User: How can an antibody grip a surface where exposed backbone, charged side chains and nonpolar patches lie side by side? The target is a glutaredoxin from a flowering plant, and the binder is an antibody Fv.

Target sequence: MAMNKAKELVSTNPVVVFSKTSCPFCVKVKQLLNQLGAKYTTVELDTEKDGGEIQSALHEWTGQRTVPNVFIGGNHIGGCDKTTGMHQEGKLVPLLADAGAVASASASA

Starting design: VH: QVQLVQSGAEVKKPGASVKVSCKASGYTNKLARMHWVRQAPGQGLEWMGYIRLLNGVTKYNEKFKGKATMTSDTSASTAYMELSSLRSDDTAVYYCARAPVGEKAFEYWGQGTTVTVSS VL: DIVMTQSPSTLSASVGDRVTITCKASQSISNDLAWYQQKPGKAPKLLISDATSLQSGVPSRFSGSGSGTEFTLTISSLQPDDFATYFCQQNDYLTSTFGQGTKLEIK

A model of the two together, with the target as the first chain:
Amino acid sequence: MAMNKAKELVSTNPVVVFSKTSCPFCVKVKQLLNQLGAKYTTVELDTEKDGGEIQSALHEWTGQRTVPNVFIGGNHIGGCDKTTGMHQEGKLVPLLADAGAVASASASA
Amino acid sequence: QVQLVQSGAEVKKPGASVKVSCKASGYTNKLARMHWVRQAPGQGLEWMGYIRLLNGVTKYNEKFKGKATMTSDTSASTAYMELSSLRSDDTAVYYCARAPVGEKAFEYWGQGTTVTVSS
Amino acid sequence: DIVMTQSPSTLSASVGDRVTITCKASQSISNDLAWYQQKPGKAPKLLISDATSLQSGVPSRFSGSGSGTEFTLTISSLQPDDFATYFCQQNDYLTSTFGQGTKLEIK
């Protein structure tokens, strides 16, 4: 149930951030995505009825226990450090555009 | 259970083109990428690129730009790869492949389509 | 451009042997590495994802290790079914590269 819910969210939304409202690193990732103009879906595990079960499913599925737990275009990206690191390497914006979460930076045919 | 079924073997002459299809059956991720992989006889695997089925976004290995064109028919859950201006060194098995949702590794593979280019 | 280099290119071994295949990345790829087995005339089969995660239905004699730039696939006790070609693969979320392959032959 929780596993299927997590997979459904990830497979139907271009960007999913599994988050907790009390988590500073979750805020940092959201701020980065906001600065990039990205569309994203947030799931606040500390307010979801089944949040603990979802977090356990994410750990079983991806190996990551922690939040933020970020998915882009159906791909598991990782936490705050991985996401910000990809941005510093110039890879985050192209990945967001590939998923349809931002407008393409290049309009070449 | 996800299955990838590819179109049948093709024999072509140099200069012709060929279009290989790959149909996904079973439950599929809407955001899925369909990858294409080439294997020339006795050779290793070469990643050619992918197409994202939902929106048609493509990424090509630079080696195959201008040679390969990837398209999709989302309503039929089918990806296509067309090879143009065929040469004898385009003779290979062409696979489609997919990762499960949330994963990067190719768990699902088509059976392969053999394309033979001979004079 | 990430180059994946496997060694050895060919490995001869006997049933019961412990074998190790190495894959080296030209730059750090963290744990974004998979191992595949391929038998003649068949599509590749995924053995290991994320460098160390064994796929369901793959025998426990297979294991993966490494991170960053060096990775190994180990078969602890070689069985007749294991004679095949093995490929590593990296995936950087936008592109992918396979190693050139290691052919495992019966001695």
């Amino acid at each position: 149930m929780a596993m299927n819910k997590a997979k459904e969210l990830v497979s139907t939304n271009p960007v999913v951030v599994f988050s907790k409202t009390s988590c500073p690193f979750c805020v940092k990732v959201k701020q980065l995505l906001n600065q990039l103009g990205a569309k994203y879906t947030t799931v606040e595990l500390d307010t979801e009825k089944d949040g603990g079960e979802i977090q356990s499913a994410l750990h079983e599925w991806t190996g990551q226990r922690t939040v933020p737990n970020v998915f882009i275009g159906g791909n598991h990206i990782g936490g705050c450090d991985k996401t910000t690191g990809m941005h510093q390497e110039g890879k985050l914006v192209p990945l967001l555009a590939d998923a349809g979460a931002v407008a393409s930076a290049s309009a070449s045919a | 259970q996800v299955q990838l079924v590819q179109s049948g073997a093709e024999v072509k002459k140099p200069g012709a083109s060929v279009k290989v299809s790959c149909k996904a059956s079973g439950y599929t991720n809407k955001l899925a990428r369909m990858h294409w992989v080439r294997q020339a006889p006795g050779q290793g695997l070469e990643w050619m690129g992918y197409i994202r089925l939902l929106n048609g976004v493509t990424k090509y290995n630079e080696k195959f730009k201008g040679k390969a064109t990837m398209t999709s028919d989302t309503s039929a859950s089918t990806a296509y790869m067309e090879l143009s201006s065929l040469r004898s060194d385009d003779t290979a098995v062409y696979y489609c492949a997919r990762a499960p949702v949330g994963e990067k590794a190719f768990e699902y593979w088509g059976q392969g389509t053999t394309v033979t280019v001979s004079s | 451009d990430i180059v994946m280099t496997q060694s050895p290119s060919t490995l001869s071994a006997s049933v019961g042997d412990r074998v190790t295949i190495t894959c080296k990345a030209s730059q750090s790829i963290s744990n974004d590495l998979a191992w595949y087995q391929q038998k003649p005339g068949k599509a590749p089969k995924l053995l290991i994802s994320d460098a160390t995660s064994l796929q369901s239905g793959v025998p426990s004699r297979f294991s993966g290790s490494g991170s960053g730039t060096e990775f190994t696939l180990t078969i602890s006790s070689l069985q007749p079914d294991d004679f095949a070609t093995y490929f590593c693969q990296q995936n950087d979320y936008l592109t992918s590269t396979f190693g050139q392959g290691t052919k495992l032959e019966i001695k």

Model: It has to replace the water it strips from polar groups with new partners, while fitting closely over the nonpolar parts. All structures and binding changes here come from a prediction model and its scoring of the interface, not from experiments. Numbering runs sequentially along each chain, and each candidate is compared with the parent, meaning the best design so far.

User: What does light L94V do in CDR-L3?

Model: Predicted binding is reduced. The leucine rests against target L95, in a helix, whereas valine finds no lasting partner, and neighboring light Y93 also loses touch with that residue. Valine is probably too short to reach this nonpolar patch.

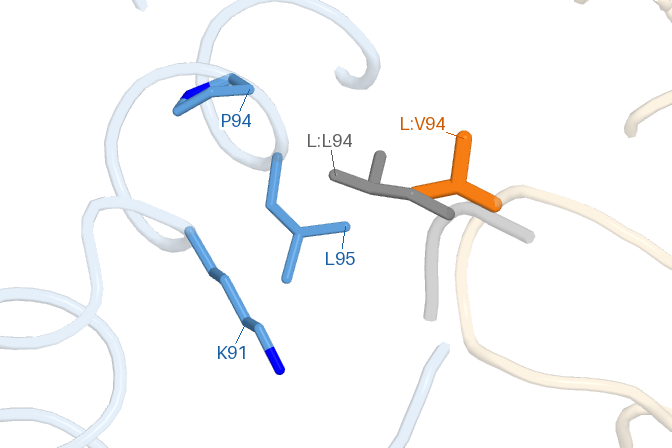
Light L94V, with the old side chain in gray, the new one in orange, and target K91, P94 and L95 in blue. Here and below, any dashes link polar atoms that lie close in one sampled model; the text follows the consensus of the predictions, so the two can differ.

User: And heavy G102Q, in CDR-H3?

Model: This candidate is a poorer predicted binder. Glycine forms a backbone-to-backbone hydrogen bond with target G74, which glutamine gives up to lie against target T62. A side chain here may keep the two backbones from approaching closely.

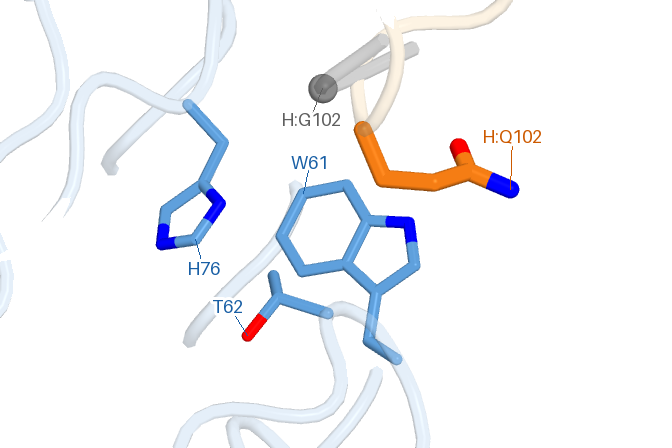
Heavy G102Q near target W61, T62 and H76, with the old binder laid onto the new pose.

User: What about heavy E103G, next door?

Model: It is predicted to boost binding, and this candidate becomes the parent. Glutamate only grazes target W61 and N75, and glycine likewise skims target G74 and N75. Elsewhere, light D92 gains a salt bridge to target K91, while heavy V101 leaves target K7. Shedding a little-used side chain may let the loop settle differently in this parent.

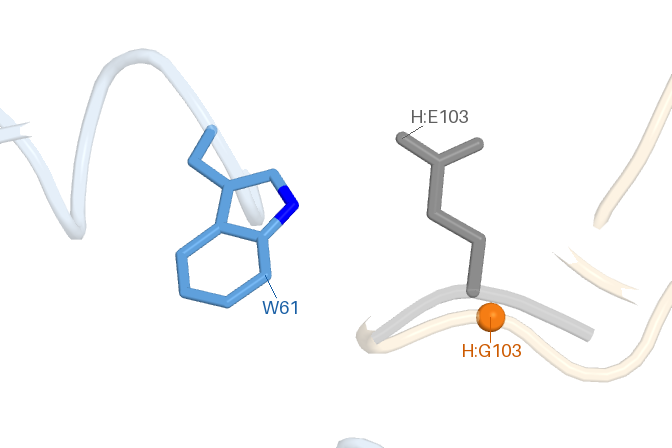
Heavy E103G beside target W61.

User: How does heavy V101N fare in the same loop?

Model: It is predicted to bind more weakly. Valine nestles among target V10, S11 and W61, all in helices. Asparagine keeps the contact and backbone hydrogen bond with target W61 but loses the rest, suggesting that this niche suits a nonpolar side chain better than an amide.

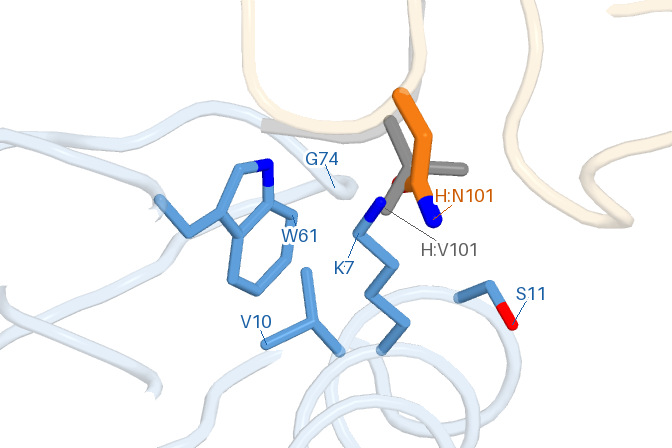
Heavy V101N with target K7, V10, S11, W61 and G74.

User: What happens with light Y93Q, in CDR-L3?

Model: The candidate is inferior by the score. Tyrosine spreads across target N75, I77, M86 and L95. Of these, glutamine retains only L95, though it adds a hydrogen bond to the backbone of target H76. That bond apparently does not make up for placing a more polar group beside a largely hydrophobic patch.

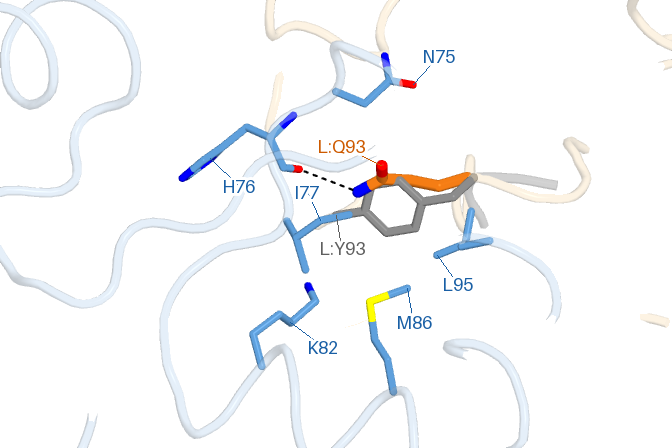
Light Y93Q among target N75, H76, I77, M86 and L95.

User: And heavy Y50F, in CDR-H2?

Model: This mutation is predicted to diminish binding. Either ring sits against target D98, in a helix, but phenylalanine lacks the hydroxyl that hydrogen-bonds to it. Since no other contact changes, that missing bond is the likely cause.

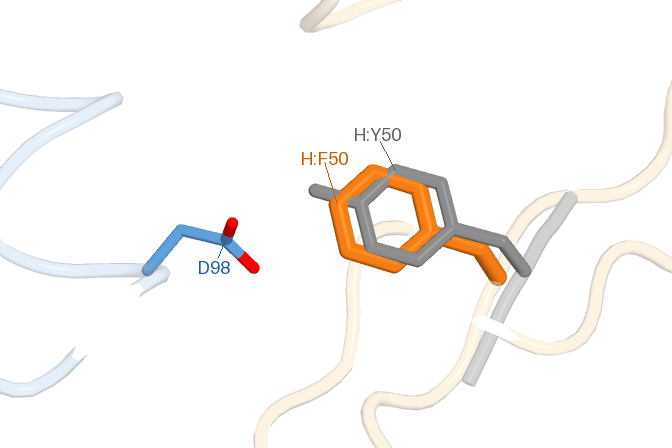
Heavy Y50F beside target D98.

User: What does heavy L31I do in CDR-H1?

Model: It gives a poorer predicted binder. Both isomers touch target S11 and G73, so the contacts do not explain the difference. Isoleucine branches closer to the backbone, which might fit less comfortably.

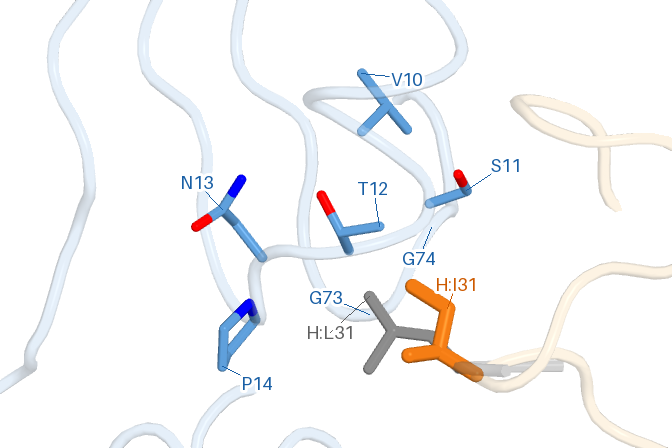
Heavy L31I with target V10 through P14, G73 and G74.

User: How about heavy N29L, in that loop too?

Model: Predicted binding is reduced. Asparagine lies against target S11, which leucine hardly reaches, and heavy V57 loses its contact with target D98. A polar side chain may be the better neighbor for this serine.

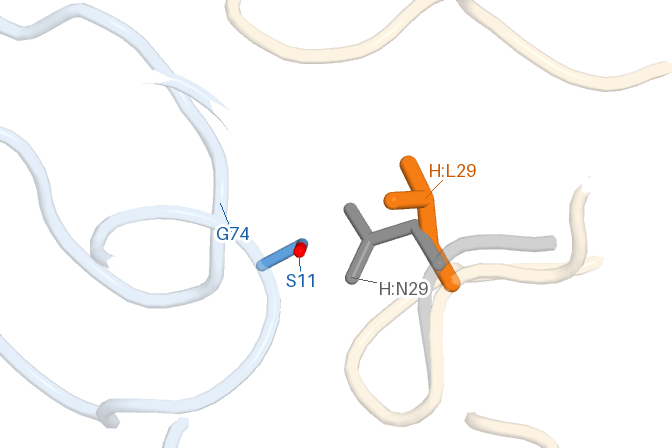
Heavy N29L near target S11 and G74.

User: What comes of heavy L31S?

Model: The candidate is predicted to bind more weakly. Serine trades leucine's packing against target S11 and G73 for a hydrogen bond to the backbone of S11, and heavy V101 loses contact with that residue too. Together with the isoleucine result, this suggests that both the bulk and the shape of leucine matter.

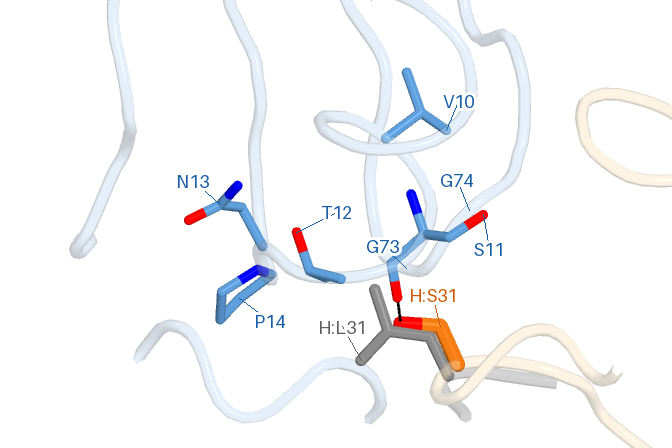
Heavy L31S with target V10 through P14, G73 and G74.

User: And heavy R33Y, also in CDR-H1?

Model: Predicted binding is sharply reduced. Arginine forms a salt bridge with target D98, whereas neutral tyrosine leans on target G73. Heavy R52 also loses its own salt bridge to target D98 and its hydrogen bond to the target G73 backbone, gaining one to the backbone of target A99. Depriving the aspartate of these positive partners probably accounts for the large drop.

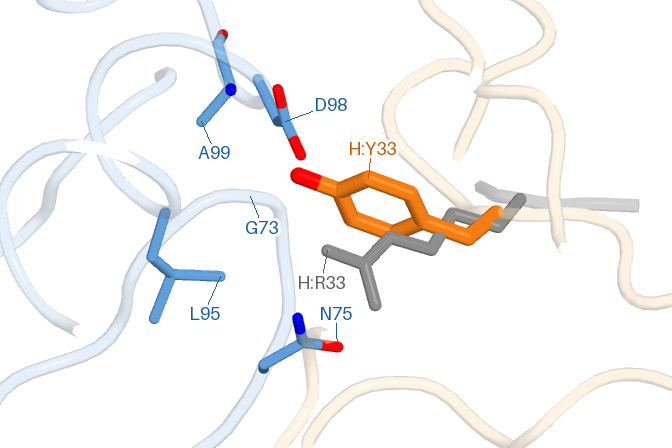
Heavy R33Y with target G73, N75, L95, D98 and A99.

User: What about heavy R52H, in CDR-H2?

Model: It is a far poorer predicted binder. Arginine pairs with the charge of target D98 and hydrogen-bonds to the backbone of both that residue and target G73. Histidine still touches and hydrogen-bonds to the aspartate, but the salt bridge and the link to the glycine disappear. Shorter and mostly neutral, it seems to lack both the reach and the charge.

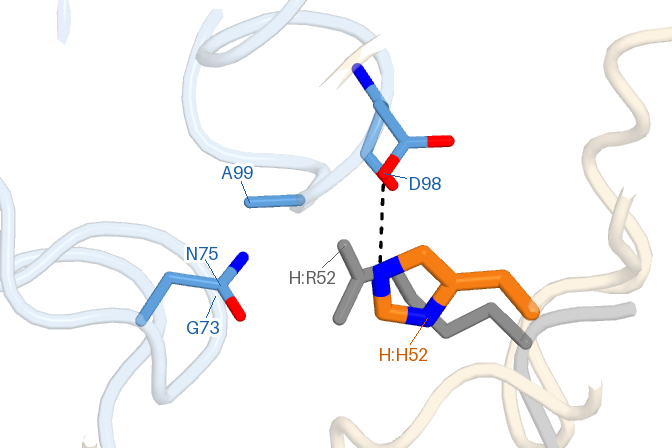
Heavy R52H with target G73, N75, D98 and A99.

User: How does heavy N55L do, further along that loop?

Model: Predicted binding is essentially unchanged, so the parent stays. Asparagine brushes target D98, A99 and G100, and leucine only A99. Other contacts shift: heavy R33 swaps its salt bridge for a hydrogen bond to target N75, light D92 loses its salt bridge, and light L94 meets target D98. The contacts do not readily explain why these losses are tolerated.

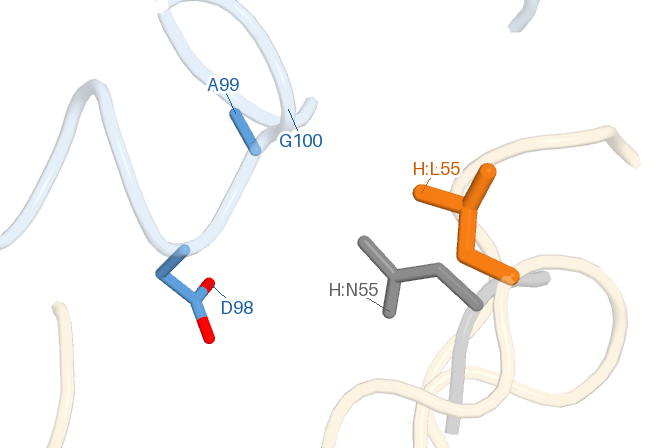
Heavy N55L near target D98, A99 and G100.

User: What does light Y93L do?

Model: It is predicted to bind more tightly, and the mutation joins heavy E103G in the parent. Tyrosine covers target N75, I77, M86 and L95, while leucine keeps steady contact only with N75, so the contacts do not account for the gain. Given the glutamine result, a compact nonpolar side chain may simply sit more easily here.

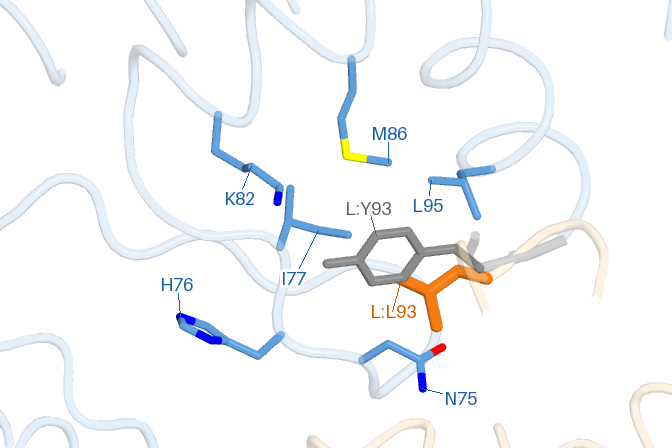
Light Y93L among target N75, H76, I77, M86 and L95.

User: And heavy L53P, in CDR-H2?

Model: This candidate is superior by the score and becomes the parent. Neither residue makes a lasting contact with the target. However, heavy N55 gains a hydrogen bond to the backbone of target D98, and heavy L31 reaches target T12. Proline restricts the backbone, so it may act indirectly by shaping the loop and positioning its neighbors.

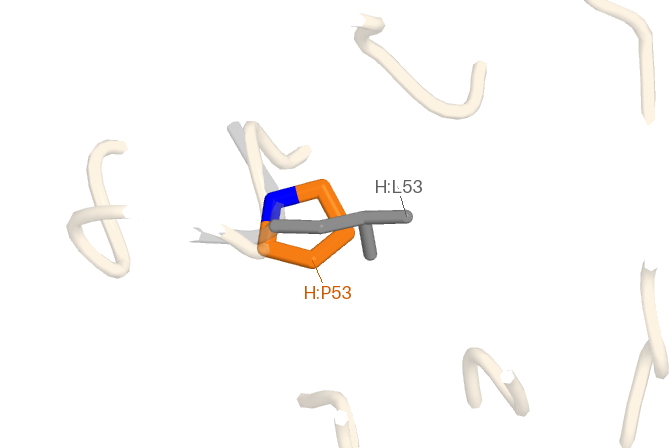
Heavy L53P, with no target residue close enough to be drawn.

User: What happens with heavy G103E, which restores the glutamate?

Model: It is about level by the score, and the parent keeps glycine. The backbone hydrogen bond that glycine now makes to target N75 gives way to a glancing contact, and light D32 loses a salt bridge to target K82. These losses have little apparent cost, so glycine's earlier advantage seems to depend on the surrounding sequence.

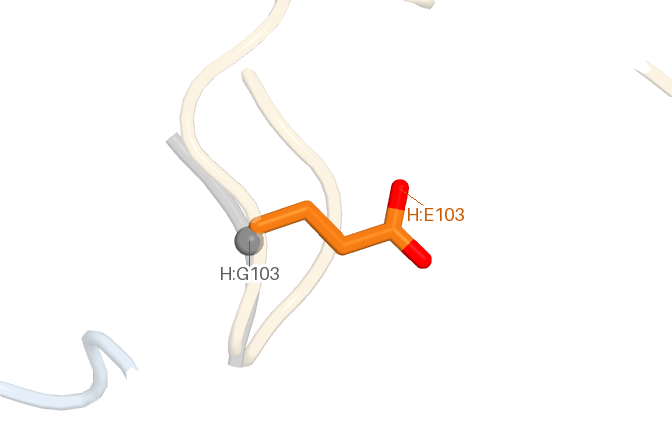
Heavy G103E, with no target residue near enough to be shown.

User: How about light S30D, in CDR-L1?

Model: Predicted binding is roughly unchanged, and the mutation is not carried forward. Serine scarcely meets target K82, in a helix, while aspartate forms a salt bridge with it. That lysine already pairs with light D32, so another carboxylate may gain little more than it pays to shed water.

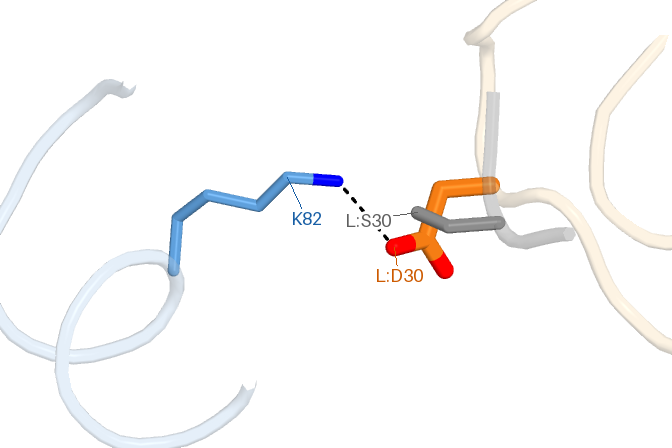
Light S30D beside target K82.

User: Which design ranks highest overall?

Model: The one carrying heavy L53P, heavy E103G and light Y93L, which is a far better predicted binder than the start.

Its sequence: VH: QVQLVQSGAEVKKPGASVKVSCKASGYTNKLARMHWVRQAPGQGLEWMGYIRPLNGVTKYNEKFKGKATMTSDTSASTAYMELSSLRSDDTAVYYCARAPVGGKAFEYWGQGTTVTVSS VL: DIVMTQSPSTLSASVGDRVTITCKASQSISNDLAWYQQKPGKAPKLLISDATSLQSGVPSRFSGSGSGTEFTLTISSLQPDDFATYFCQQNDLLTSTFGQGTKLEIK

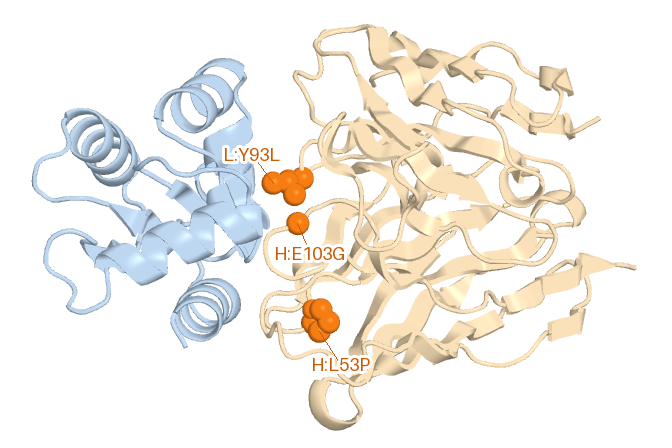
The whole final complex, with the target in pale blue, the binder in pale orange and the side chains that differ from the start as orange spheres.

User: So what does this target want from a binder?

Model: Above all, the predictions favor long, positive side chains around target D98: heavy R33 and R52, supported by the hydroxyl of heavy Y50. Around target S11 and W61, they prefer polar heavy N29 alongside nonpolar heavy L31 and V101. Along target G74 to H76, they favor backbone hydrogen bonding, with glycine at heavy 102 and, less decisively, at heavy 103. Leucines at light 93 and 94 suit the surface around target N75 and L95, and proline at heavy 53 appears to help without touching the target.

They argue against replacing either arginine with a neutral ring, putting amides at heavy 101, heavy 102 or light 93, and shortening or reshaping the leucines at heavy 31 and light 94. An added hydrogen bond or salt bridge does not by itself ensure tighter predicted binding, especially when it comes at the expense of nonpolar packing.